# Shaping an antibody Fv against an AraC family regulator

The target is an AraC family transcriptional regulator from Pseudomonadota, possibly a single domain of it: MALRKFHEDPARAWSVAQLAREAALSRSGFFERFSRVMGVSPMTYLLTWRMALAKQWLCQDKMAVSEVAQRTGYGSSSTFTVAFTRHTGVSPARYGRTKTPVIAAG

The starting binder is an antibody Fv, with heavy and light variable domains: VH: QVQLQQSGPELVKPGASVKISCKASGYFFTFFYWNWVKQRPGQGLEWIGRINPYNGKVNYSEKFKGKATLTADKSSSTAYMHLSSLTSVDSAVYFCARTHLIPIKGNNGPYWGQGTSVTVSS VL: DILLTQSPAILSVSPGERVSLSCRASQSVSNYLHWYQQRTNGSPRPLIKYASTLVSGIPSRFSGSGSGTDFTLNINSVESEDIADYFCQQVYSLPLTFGAGTKLELK

Modelled complex:
Amino acid sequence: MALRKFHEDPARAWSVAQLAREAALSRSGFFERFSRVMGVSPMTYLLTWRMALAKQWLCQDKMAVSEVAQRTGYGSSSTFTVAFTRHTGVSPARYGRTKTPVIAAG
Amino acid sequence: QVQLQQSGPELVKPGASVKISCKASGYFFTFFYWNWVKQRPGQGLEWIGRINPYNGKVNYSEKFKGKATLTADKSSSTAYMHLSSLTSVDSAVYFCARTHLIPIKGNNGPYWGQGTSVTVSS
Amino acid sequence: DILLTQSPAILSVSPGERVSLSCRASQSVSNYLHWYQQRTNGSPRPLIKYASTLVSGIPSRFSGSGSGTDFTLNINSVESEDIADYFCQQVYSLPLTFGAGTKLELK
């Protein structure tokens, strides 16, 4: 079964319990299976997914930092800026000024 | 343990087509790209393309456009590659490989199938 | 397309020697470079992901370094089981590309 909303709604305040329910698994069963298959915890994956979208929106789409913050589920531009800078080492504004190709992932 | 099971060897005549399968075990089939890679005997690896089974999007290497068609069946957790109008240069081992949709720094690696040998002989 | 040039093409070594295999990219791939081992008739086995992250289950004698255009795979004490072909792959941009490989053999 696919967890279709997980990738489509990155702003939602997902919990391990909600994701487990979508997968029809216990909380601990989901956490164990997800971590083993994906190589990171469910919440670490969500953070990484949000930051991947943010990078694309800042660099490719030239989206305003405030809109990126909203779309990635942060309560303010400053909260998002702290998280993004911690994740990438570069502020969102500086990141958005670079020309970066689409990262192939993987 | 993650396992990718590819379909068995194919021996075909020039001009024929083949369809190779790559079946994944476990959950989360739609959380990955499914890549296909060609390797001719004694040679290196060529990336053919990849499919995202969640949205059906495919990326092809330009060399393989018109030669390869990638599909996926979510209900059976199986990725497919169709190769058309086969000639002797298409004789190779073809691998499927599962990779993340985004860069993930965890220490588990990309996973590869065992390979499917395709031999085109007249 | 990003070209990956591996050197040397063939490397002959004695057991216990330290070896370094080079992969150079035609343009920066940041740290989006993987290393694989392939034994005769085998599937590619991932060794290192993202330039320096050792894959689970790979012996610690393997390590990777580099970023941008110049990357190195090290084997700090070669064992007979390490006889194989070694490939680098960039995952920075499409199309994904591989180096031509380095064949590691025993003297």
């Amino acid at each position: 079964m696919a967890l279709r909303k997980f990738h489509e709604d990155p702003a939602r305040a997902w919990s391990v319990a909600q994701l487990a329910r979508e997968a029809a698994l216990s909380r601990s069963g989901f956490f164990e299976r997800f971590s083993r298959v994906m190589g990171v915890s469910p919440m670490t994956y969500l953070l990484t997914w949000r930051m991947a979208l943010a990078k694309q929106w800042l660099c490719q789409d030239k989206m305003a930092v405030s809109e990126v913050a909203q779309r990635t589920g942060y309560g303010s531009s400053s909260t998002f800026t702290v998280a993004f800078t911690r994740h990438t080492g570069v502020s969102p504004a500086r990141y958005g000024r670079t020309k970066t190709p689409v990262i192939a992932a993987g | 343990q993650v396992q990718l099971q590819q379909s068995g060897p194919e021996l075909v005549k020039p001009g024929a087509s083949v369809k190779i399968s790559c079946k994944a075990s476990g959950y989360f089939f739609t959380f990955f790209y499914w890549n296909w890679v060609k390797q001719r005997p004694g040679q290196g690896l060529e990336w053919i393309g990849r499919i995202n089974p969640y949205n059906g999007k495919v990326n092809y290497s330009e060399k393989f456009k018109g030669k390869a068609t990638l599909t996926a069946d979510k209900s059976s957790s199986t990725a497919y590659m169709h190769l058309s109008s086969l000639t002797s240069v298409d004789s190779a081992v073809y691998f499927c490989a599962r990779t993340h949709l985004i860069p993930i720094k965890g220490n588990n690696g990309p996973y590869w199938g065992q390979g499917t040998s395709v031999t085109v002989s007249s | 397309d990003i070209l990956l040039t591996q050197s040397p093409a063939i490397l002959s070594v004695s057991p216990g020697e330290r070896v370094s295999l080079s992969c150079r990219a035609s343009q920066s791939v940041s740290n989006y470079l993987h290393w694989y081992q392939q034994r005769t008739n085998g599937s590619p086995r991932p060794l290192i992901k993202y330039a320096s992250t050792l894959v689970s289950g790979i012996p610690s004698r393997f390590s990777g370094s580099g970023s941008g255009t110049d990357f190195t795979l090290n084997i700090n004490s070669v064992e007979s089981e390490d006889i194989a072909d070694y490939f680098c792959q960039q995952v920075y941009s499409l199309p994904l590309t591989f180096g031509a490989g380095t064949k590691l053999e025993l003297k």

The site has a helical part and a tail. The target's helices and connecting loops present Phe30, Phe34, Val37, Met38, Val40, Tyr45 and Trp49, along with charged Arg4, Glu8 and Arg33. Its C-terminal tail runs from Pro101 to Gly106. At the start, the heavy chain mainly covers the helices and the light chain meets the tail.

Numbering is sequential along each chain and follows no antibody scheme. Every structure and binding outcome here is a computational prediction, with no measurement behind it.

## 1. Heavy-chain Phe28→Tyr / light-chain Tyr92→Ala

Together, these mutations are predicted to weaken binding to the target. Heavy-chain Phe28 lies against target Phe30, Arg33, Phe34 and Val37, whereas the more polar tyrosine reaches only target Leu3 and Val37. Light-chain Ala92 gives up the ring's packing and a backbone hydrogen bond with the tail. Either loss could be responsible, and the starting design remains the running best.

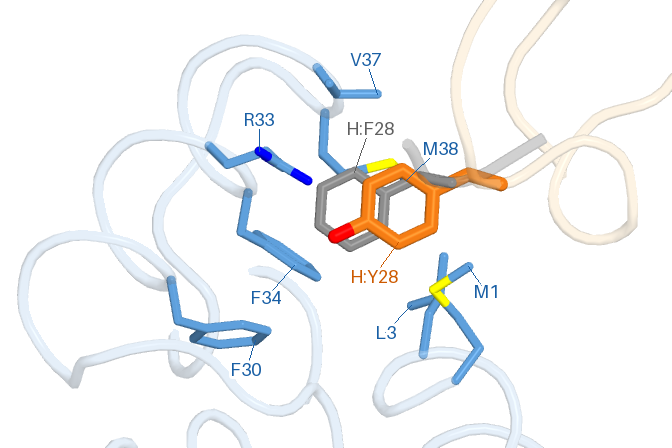
Heavy-chain Phe28→Tyr, with the old side chain gray, the new one orange, and target residues including Leu3, Phe30, Phe34 and Val37 blue. Throughout, dashed lines are the polar contacts of just the one model drawn; some don't hold up in repeat predictions, and the text doesn't count them.

## 2. Heavy-chain Ile104→Leu / light-chain Val91→Ile

With this pair on the binder, predicted binding is up against the running best. Heavy-chain Leu104 keeps the same partners, target Val40, Tyr45 and Thr48. Light-chain Val91 only grazes the tail, but Ile91 packs against target Ala105 and pairs with its backbone. That closer fit plausibly explains the gain, although light-chain His34 loses a hydrogen bond and neither mutation is tested alone. Both are carried forward.

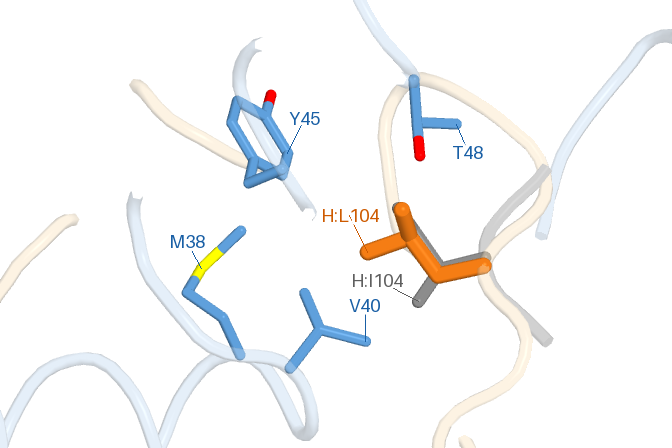
Heavy-chain Ile104→Leu beside target Met38, Val40, Tyr45 and Thr48.

## 3. Heavy-chain Leu101→Val / light-chain Tyr92→Ser

This candidate shows a large loss in computed affinity. The shorter heavy-chain Val101 hardly reaches target Trp49. Light-chain Ser92 still makes a backbone hydrogen bond, now to target Ile103, but cannot replace the ring that covered target Pro101 and Ile103. Reduced nonpolar contact in both regions is the likely cost.

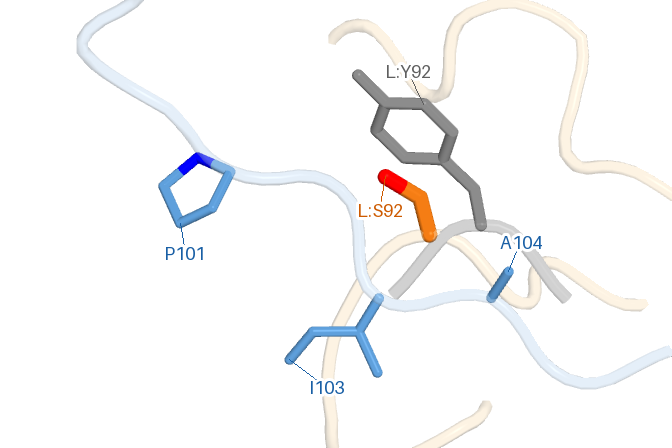
Light-chain Tyr92→Ser beside target Pro101, Ile103 and Ala104.

## 4. Heavy-chain Leu101→Lys / light-chain Ile91→Met

Next to the running best, this candidate is predicted to bind worse. Heavy-chain Lys101 still rests on target Trp49, but brings a charge to a hydrophobic surface. Light-chain Met91 touches the tail without the backbone bond to target Ala105. Heavy-chain Phe28 and Phe31 also lose contacts near the target's N-terminus, so there are several possible causes.

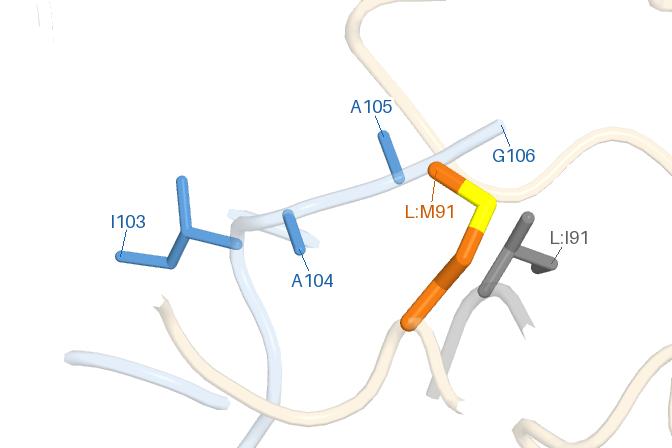
Light-chain Ile91→Met beside target Ile103 through Gly106.

## 5. Heavy-chain Phe28→Val / Leu101→Phe

These mutations are predicted to weaken binding greatly. The complex cannot be modelled with confidence, so there are no new contacts to interpret. Valine removes a ring seated among target Leu3, Phe30, Phe34 and Val37, while phenylalanine adds bulk where leucine met target Trp49. Either might disrupt the fit.

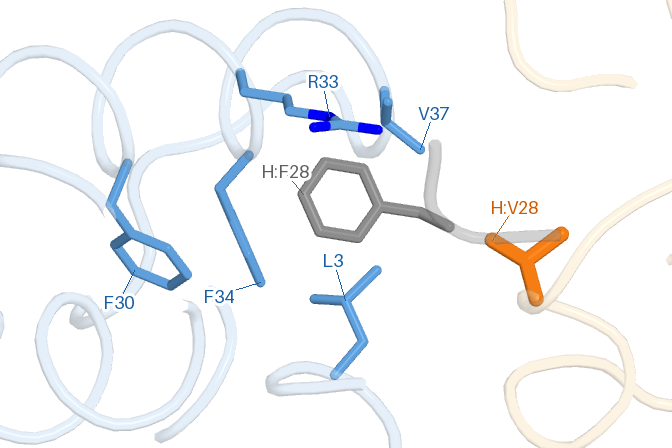
Heavy-chain Phe28→Val with target Leu3, Phe30, Arg33, Phe34 and Val37.

## 6. Heavy-chain Asn107→Gly

This single mutation moves predicted binding up. Heavy-chain Asn107 has no stable partner on the target, and glycine only brushes target Met38, Gly39 and Val40. Next door, however, heavy-chain Asn108 gains packing and a backbone hydrogen bond with target Met38, while heavy-chain His100 loses its bond there. Glycine's small size and flexibility probably let the loop settle closer. It is carried forward.

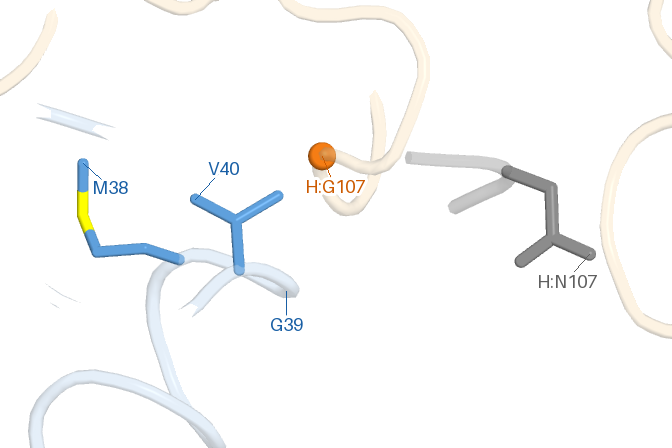
Heavy-chain Asn107→Gly near target Met38, Gly39 and Val40, with the old binder superimposed on the new pose.

## 7. Heavy-chain Gly107→Phe / light-chain Ile91→Val

The modelled result is a large loss in affinity. Heavy-chain Phe107 gains contact with target Met38, Val40 and Tyr45, but heavy-chain Leu104 loses that tyrosine, suggesting that the ring crowds its neighbour. Light-chain Val91 also drops the packing and backbone bond with target Ala105. The two effects cannot be separated here.

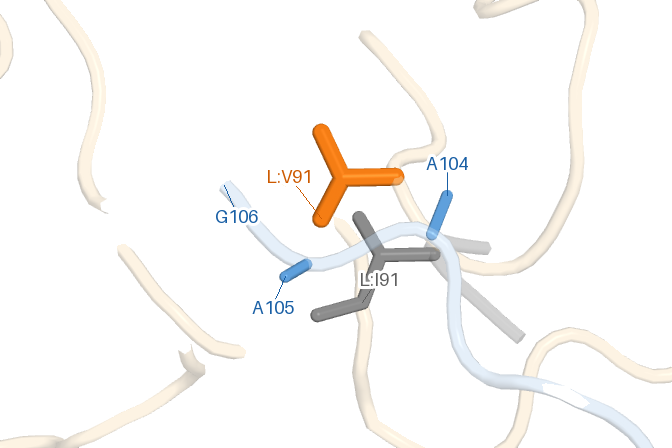
Light-chain Ile91→Val beside target Ala104, Ala105 and Gly106.

## 8. Light-chain Ile91→Thr / Leu96→Thr

This candidate is expected to bind about as well as the running best. Light-chain Thr91 lacks isoleucine's packing but retains a backbone bond, shifted from target Ala105 to Ala104. Light-chain position 96 only skims the tail with either residue. Backbone pairing may matter more here than side-chain bulk. Neither mutation is kept.

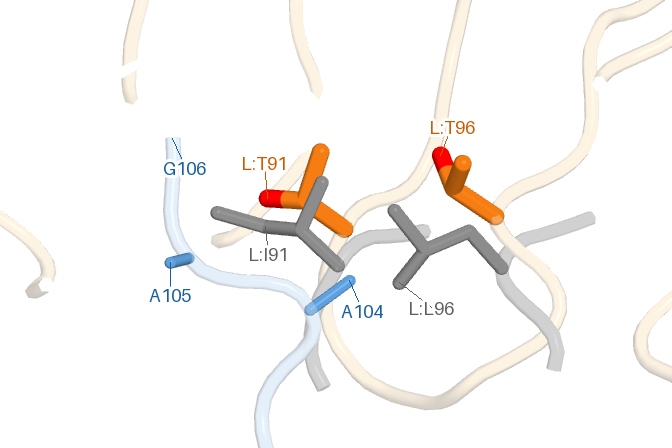
Light-chain Ile91→Thr / Leu96→Thr beside target Ala104, Ala105 and Gly106.

## 9. Heavy-chain Thr30→Val / Pro103→Leu

This pair weakens predicted binding. Heavy-chain position 30 is marginal to the interface before and after. Heavy-chain Leu103 packs against target Ala104, where proline made only glancing contacts, but heavy-chain Leu101 comes off target Trp49. Proline restricts the backbone, so replacing it may disturb the shape of this loop, CDR-H3.

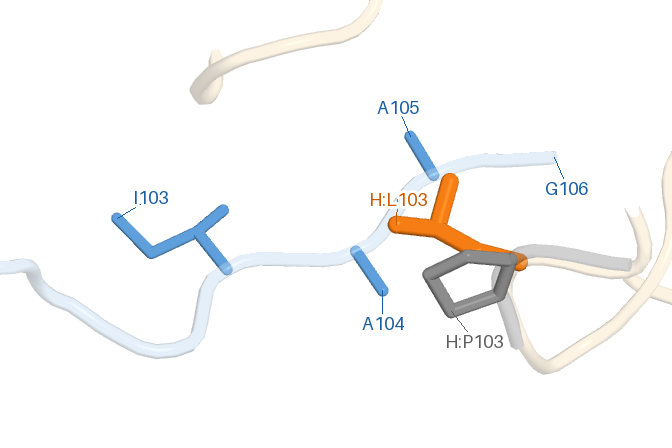
Heavy-chain Pro103→Leu beside target Ile103 through Gly106.

## 10. Light-chain Leu96→Ser

With this mutation, computed binding is essentially flat. Leucine makes faint contact with target Ala105, and serine equally faint contact with target Ala104. Since a small polar residue can replace a larger hydrophobic one, this side chain probably contributes little. The running best is unchanged.

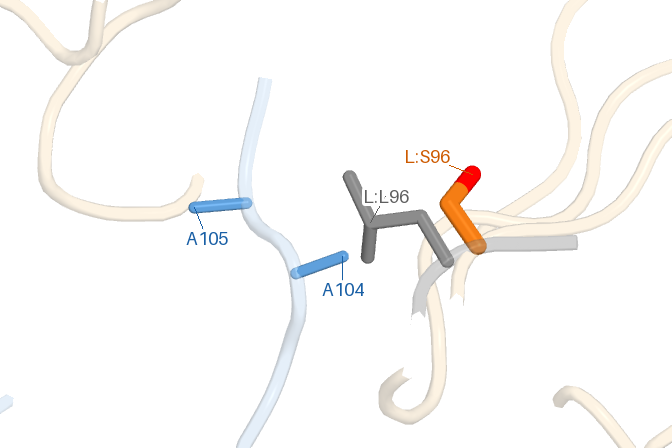
Light-chain Leu96→Ser near target Ala104 and Ala105.

## 11. Heavy-chain Phe28→Thr / Thr30→Ile

This candidate suffers a large loss in predicted affinity. Of the broad patch under heavy-chain Phe28, threonine retains only target Val37, and heavy-chain Ile30 finds no lasting partner. Heavy-chain Phe31 also loses target Phe34, Met38 and Tyr45. As in candidate 1, changing heavy-chain Phe28 coincides with loosening Phe31, which suggests that the two rings seat together.

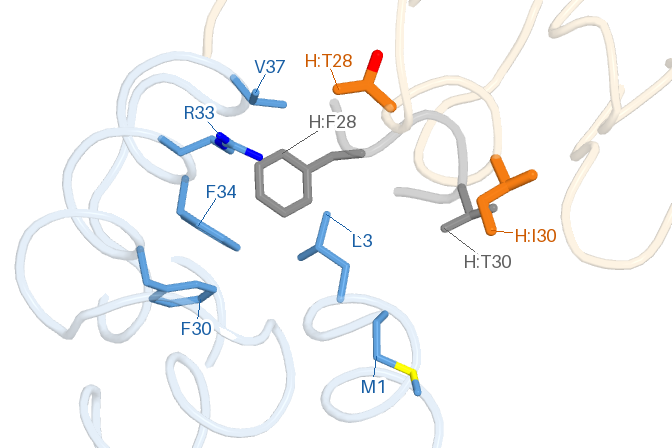
Heavy-chain Phe28→Thr / Thr30→Ile with target Leu3, Phe30, Arg33, Phe34 and Val37.

## 12. Heavy-chain Leu104→Ile / Gly107→Ala

Compared with the running best, this candidate binds about equally well in the prediction. Heavy-chain Ile104 keeps target Val40, Tyr45 and Thr48, and heavy-chain Ala107, like glycine, lightly touches target Met38 through Val40. There appears to be room for a methyl group. Neither mutation is carried forward.

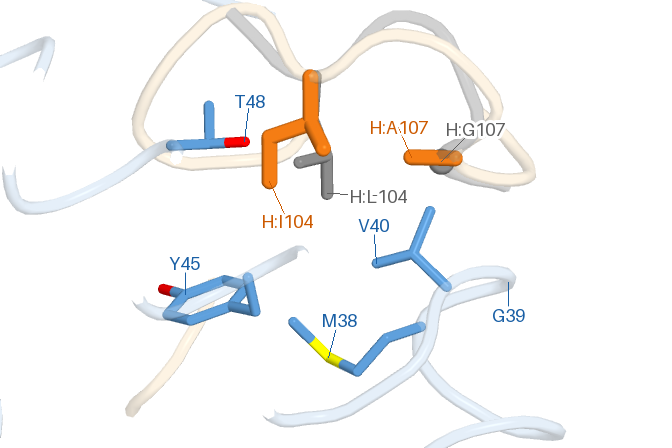
Heavy-chain Leu104→Ile / Gly107→Ala beside target Met38, Gly39, Val40, Tyr45 and Thr48.

## 13. Heavy-chain Tyr27→Gln / Gly107→Ile

These mutations are expected to weaken binding. Heavy-chain Gln27 preserves both the hydrogen bond and the packing with target Arg33. Heavy-chain Ile107 makes no stable contact, and heavy-chain Asn108 loses the hold on target Met38 that arrived with glycine. This points toward the branched isoleucine, though the pair does not isolate it.

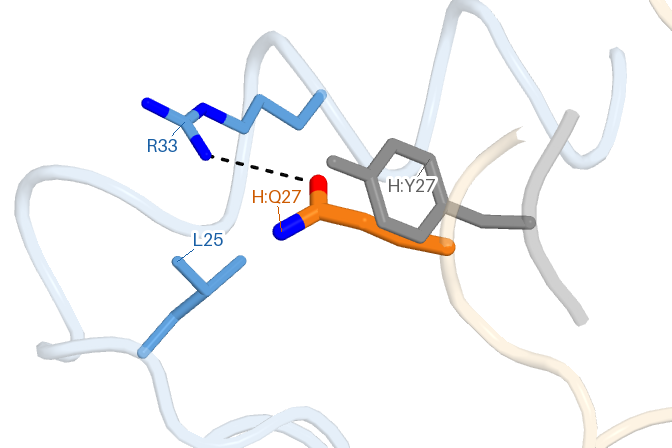
Heavy-chain Tyr27→Gln beside target Leu25 and Arg33.

## 14. Heavy-chain Ile102→Val / Asn108→Ser

With these mutations, modelled binding is up on the running best. Heavy-chain Val102 keeps target Trp49 and Ala52 but releases Tyr45 and Thr48. Heavy-chain Ser108 gives up asparagine's bond to target Arg36 and its packing on Met38, keeps the bonds to target Val37 and Met38, and adds another to the Met38 backbone. Smaller residues may seat the loop more comfortably, but the credit cannot be divided. Both are carried forward.

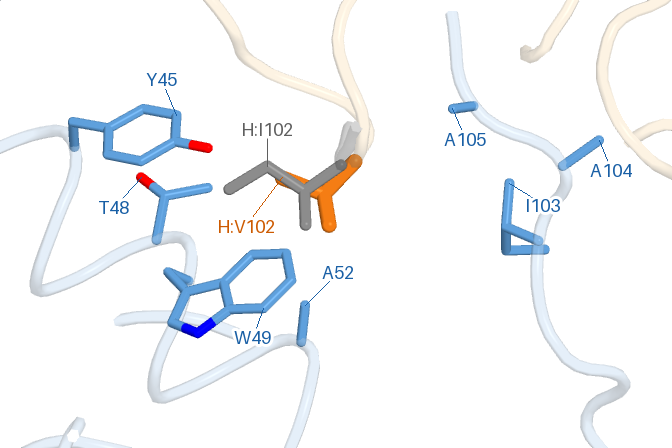
Heavy-chain Ile102→Val with target Tyr45, Thr48, Trp49, Ala52 and Ile103 through Ala105.

## 15. Light-chain Tyr32→Glu

The computed outcome is a large loss in affinity. Light-chain Tyr32 lies against target Ile103, whereas glutamate has no persistent contact. A carboxylate is a poor substitute for an aromatic face beside an aliphatic side chain. Because the mutation stands alone, it suggests that covering this part of the tail matters considerably.

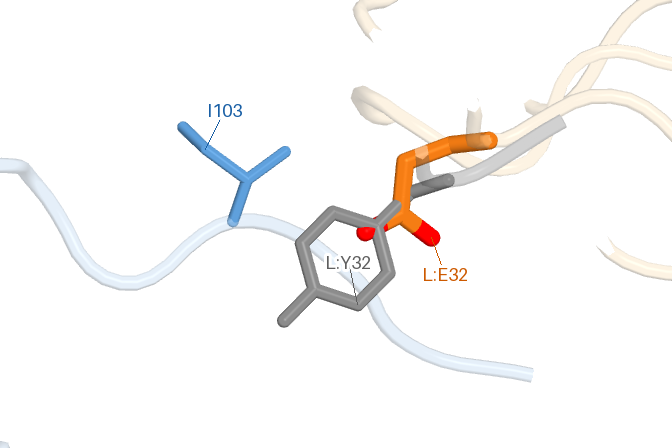
Light-chain Tyr32→Glu beside target Ile103.

## 16. Heavy-chain Gly107→Leu

Next to the running best, this candidate is predicted to bind far worse. Like phenylalanine earlier, leucine reaches target Met38, Val40 and Tyr45 while heavy-chain Leu104 loses that tyrosine. Heavy-chain Arg98 also loses its bond to the target Val37 backbone, and heavy-chain Lys74 approaches the like-charged target Arg4. The added bulk seems to displace better interactions than it creates.

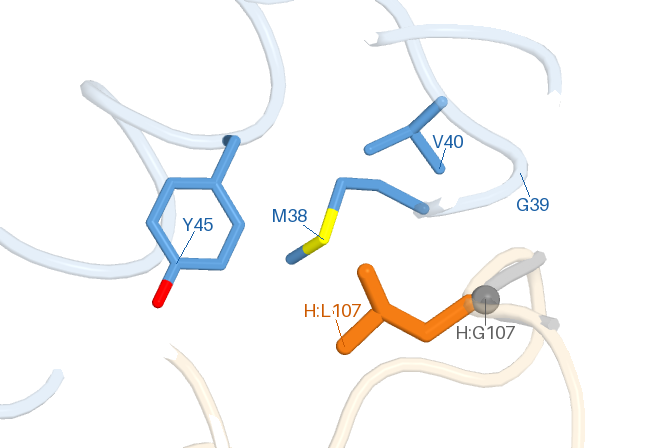
Heavy-chain Gly107→Leu beside target Met38, Gly39, Val40 and Tyr45.

## 17. Heavy-chain His100→Tyr / Pro110→Asn

This pair weakens binding in the model. Heavy-chain Tyr100 retains histidine's contacts with target Met38 and adds a backbone bond to target Gly106, which heavy-chain Asn110 now grazes. However, heavy-chain Ser108 loses all its hydrogen bonds to target Val37 and Met38. New contact at the tail's tip apparently does not repay that loss.

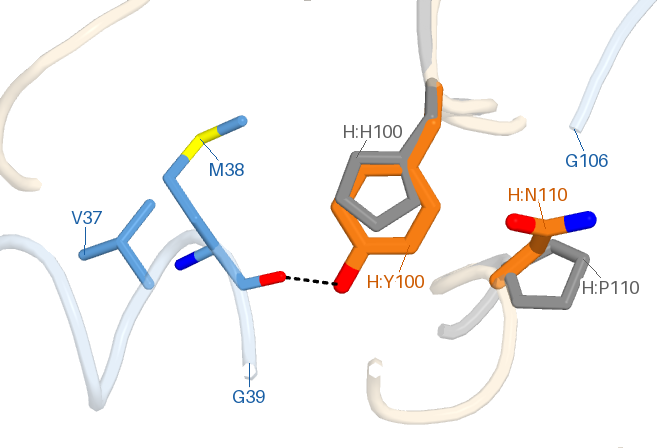
Heavy-chain His100→Tyr / Pro110→Asn with target Val37, Met38, Gly39 and Gly106.

## 18. Heavy-chain Leu104→Val

Predicted binding stays about level with the running best. Valine meets target Val40, Tyr45 and Thr48, as leucine and isoleucine do, so this patch seems to accept any of these branched hydrophobic residues. Leucine is retained.

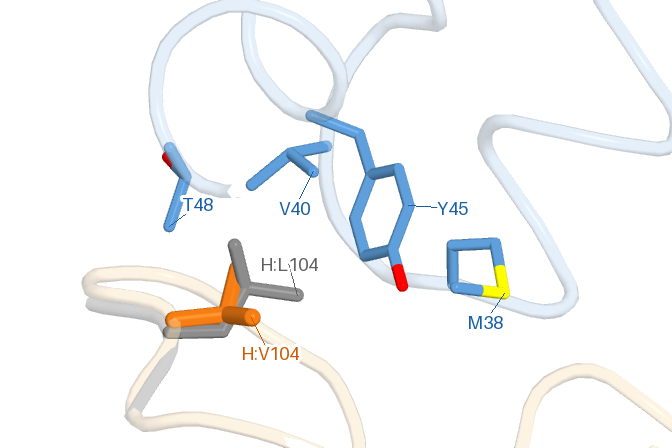
Heavy-chain Leu104→Val beside target Met38, Val40, Tyr45 and Thr48.

## The best design and what the target wants

Candidate 14 is the overall best, with a confidently modelled interface and far better predicted binding than the start. It carries heavy-chain Ile102→Val / Ile104→Leu / Asn107→Gly / Asn108→Ser and light-chain Val91→Ile.

Its sequence is: VH: QVQLQQSGPELVKPGASVKISCKASGYFFTFFYWNWVKQRPGQGLEWIGRINPYNGKVNYSEKFKGKATLTADKSSSTAYMHLSSLTSVDSAVYFCARTHLVPLKGGSGPYWGQGTSVTVSS VL: DILLTQSPAILSVSPGERVSLSCRASQSVSNYLHWYQQRTNGSPRPLIKYASTLVSGIPSRFSGSGSGTDFTLNINSVESEDIADYFCQQIYSLPLTFGAGTKLELK

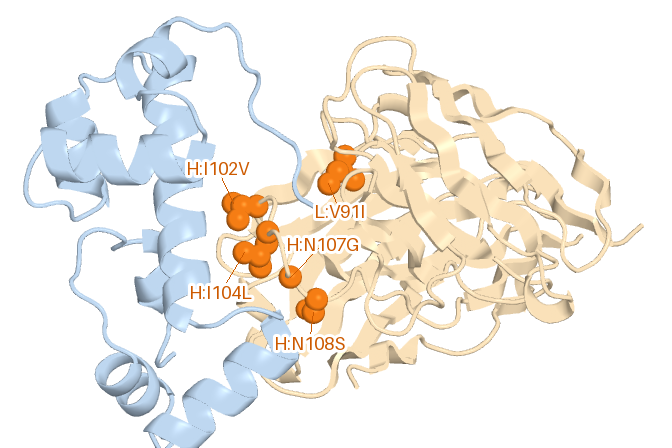
The whole final complex, with the target pale blue, the binder pale orange, and side chains that differ from the start as orange spheres.

On the helices, the predictions favor phenylalanines at heavy-chain 28 and 31, covering the hydrophobic surface around target Leu3, Phe34 and Val37. They favor aliphatic residues in CDR-H3: heavy-chain Leu101 and Val102 against target Trp49, and leucine, isoleucine or valine at heavy-chain 104 against target Val40, Tyr45 and Thr48. The backbone of target Val37 and Met38 calls for hydrogen-bonding partners, supplied by heavy-chain Arg98, His100 and Ser108, with glycine or alanine at heavy-chain 107 apparently leaving room for them.

Along the tail, the predictions favor aromatic light-chain Tyr32 and Tyr92 around target Ile103, with backbone pairing from light-chain 91 and 92. Light-chain 96 tolerates small polar residues.

They argue against bulk at heavy-chain 107 and against replacing the interface rings with small or charged residues. On the weaker evidence of paired mutations, they also discourage altering heavy-chain Leu101 or the CDR-H3 prolines. A new contact is generally a poor trade here if it unseats existing packing or the hydrogen bonds around target Met38.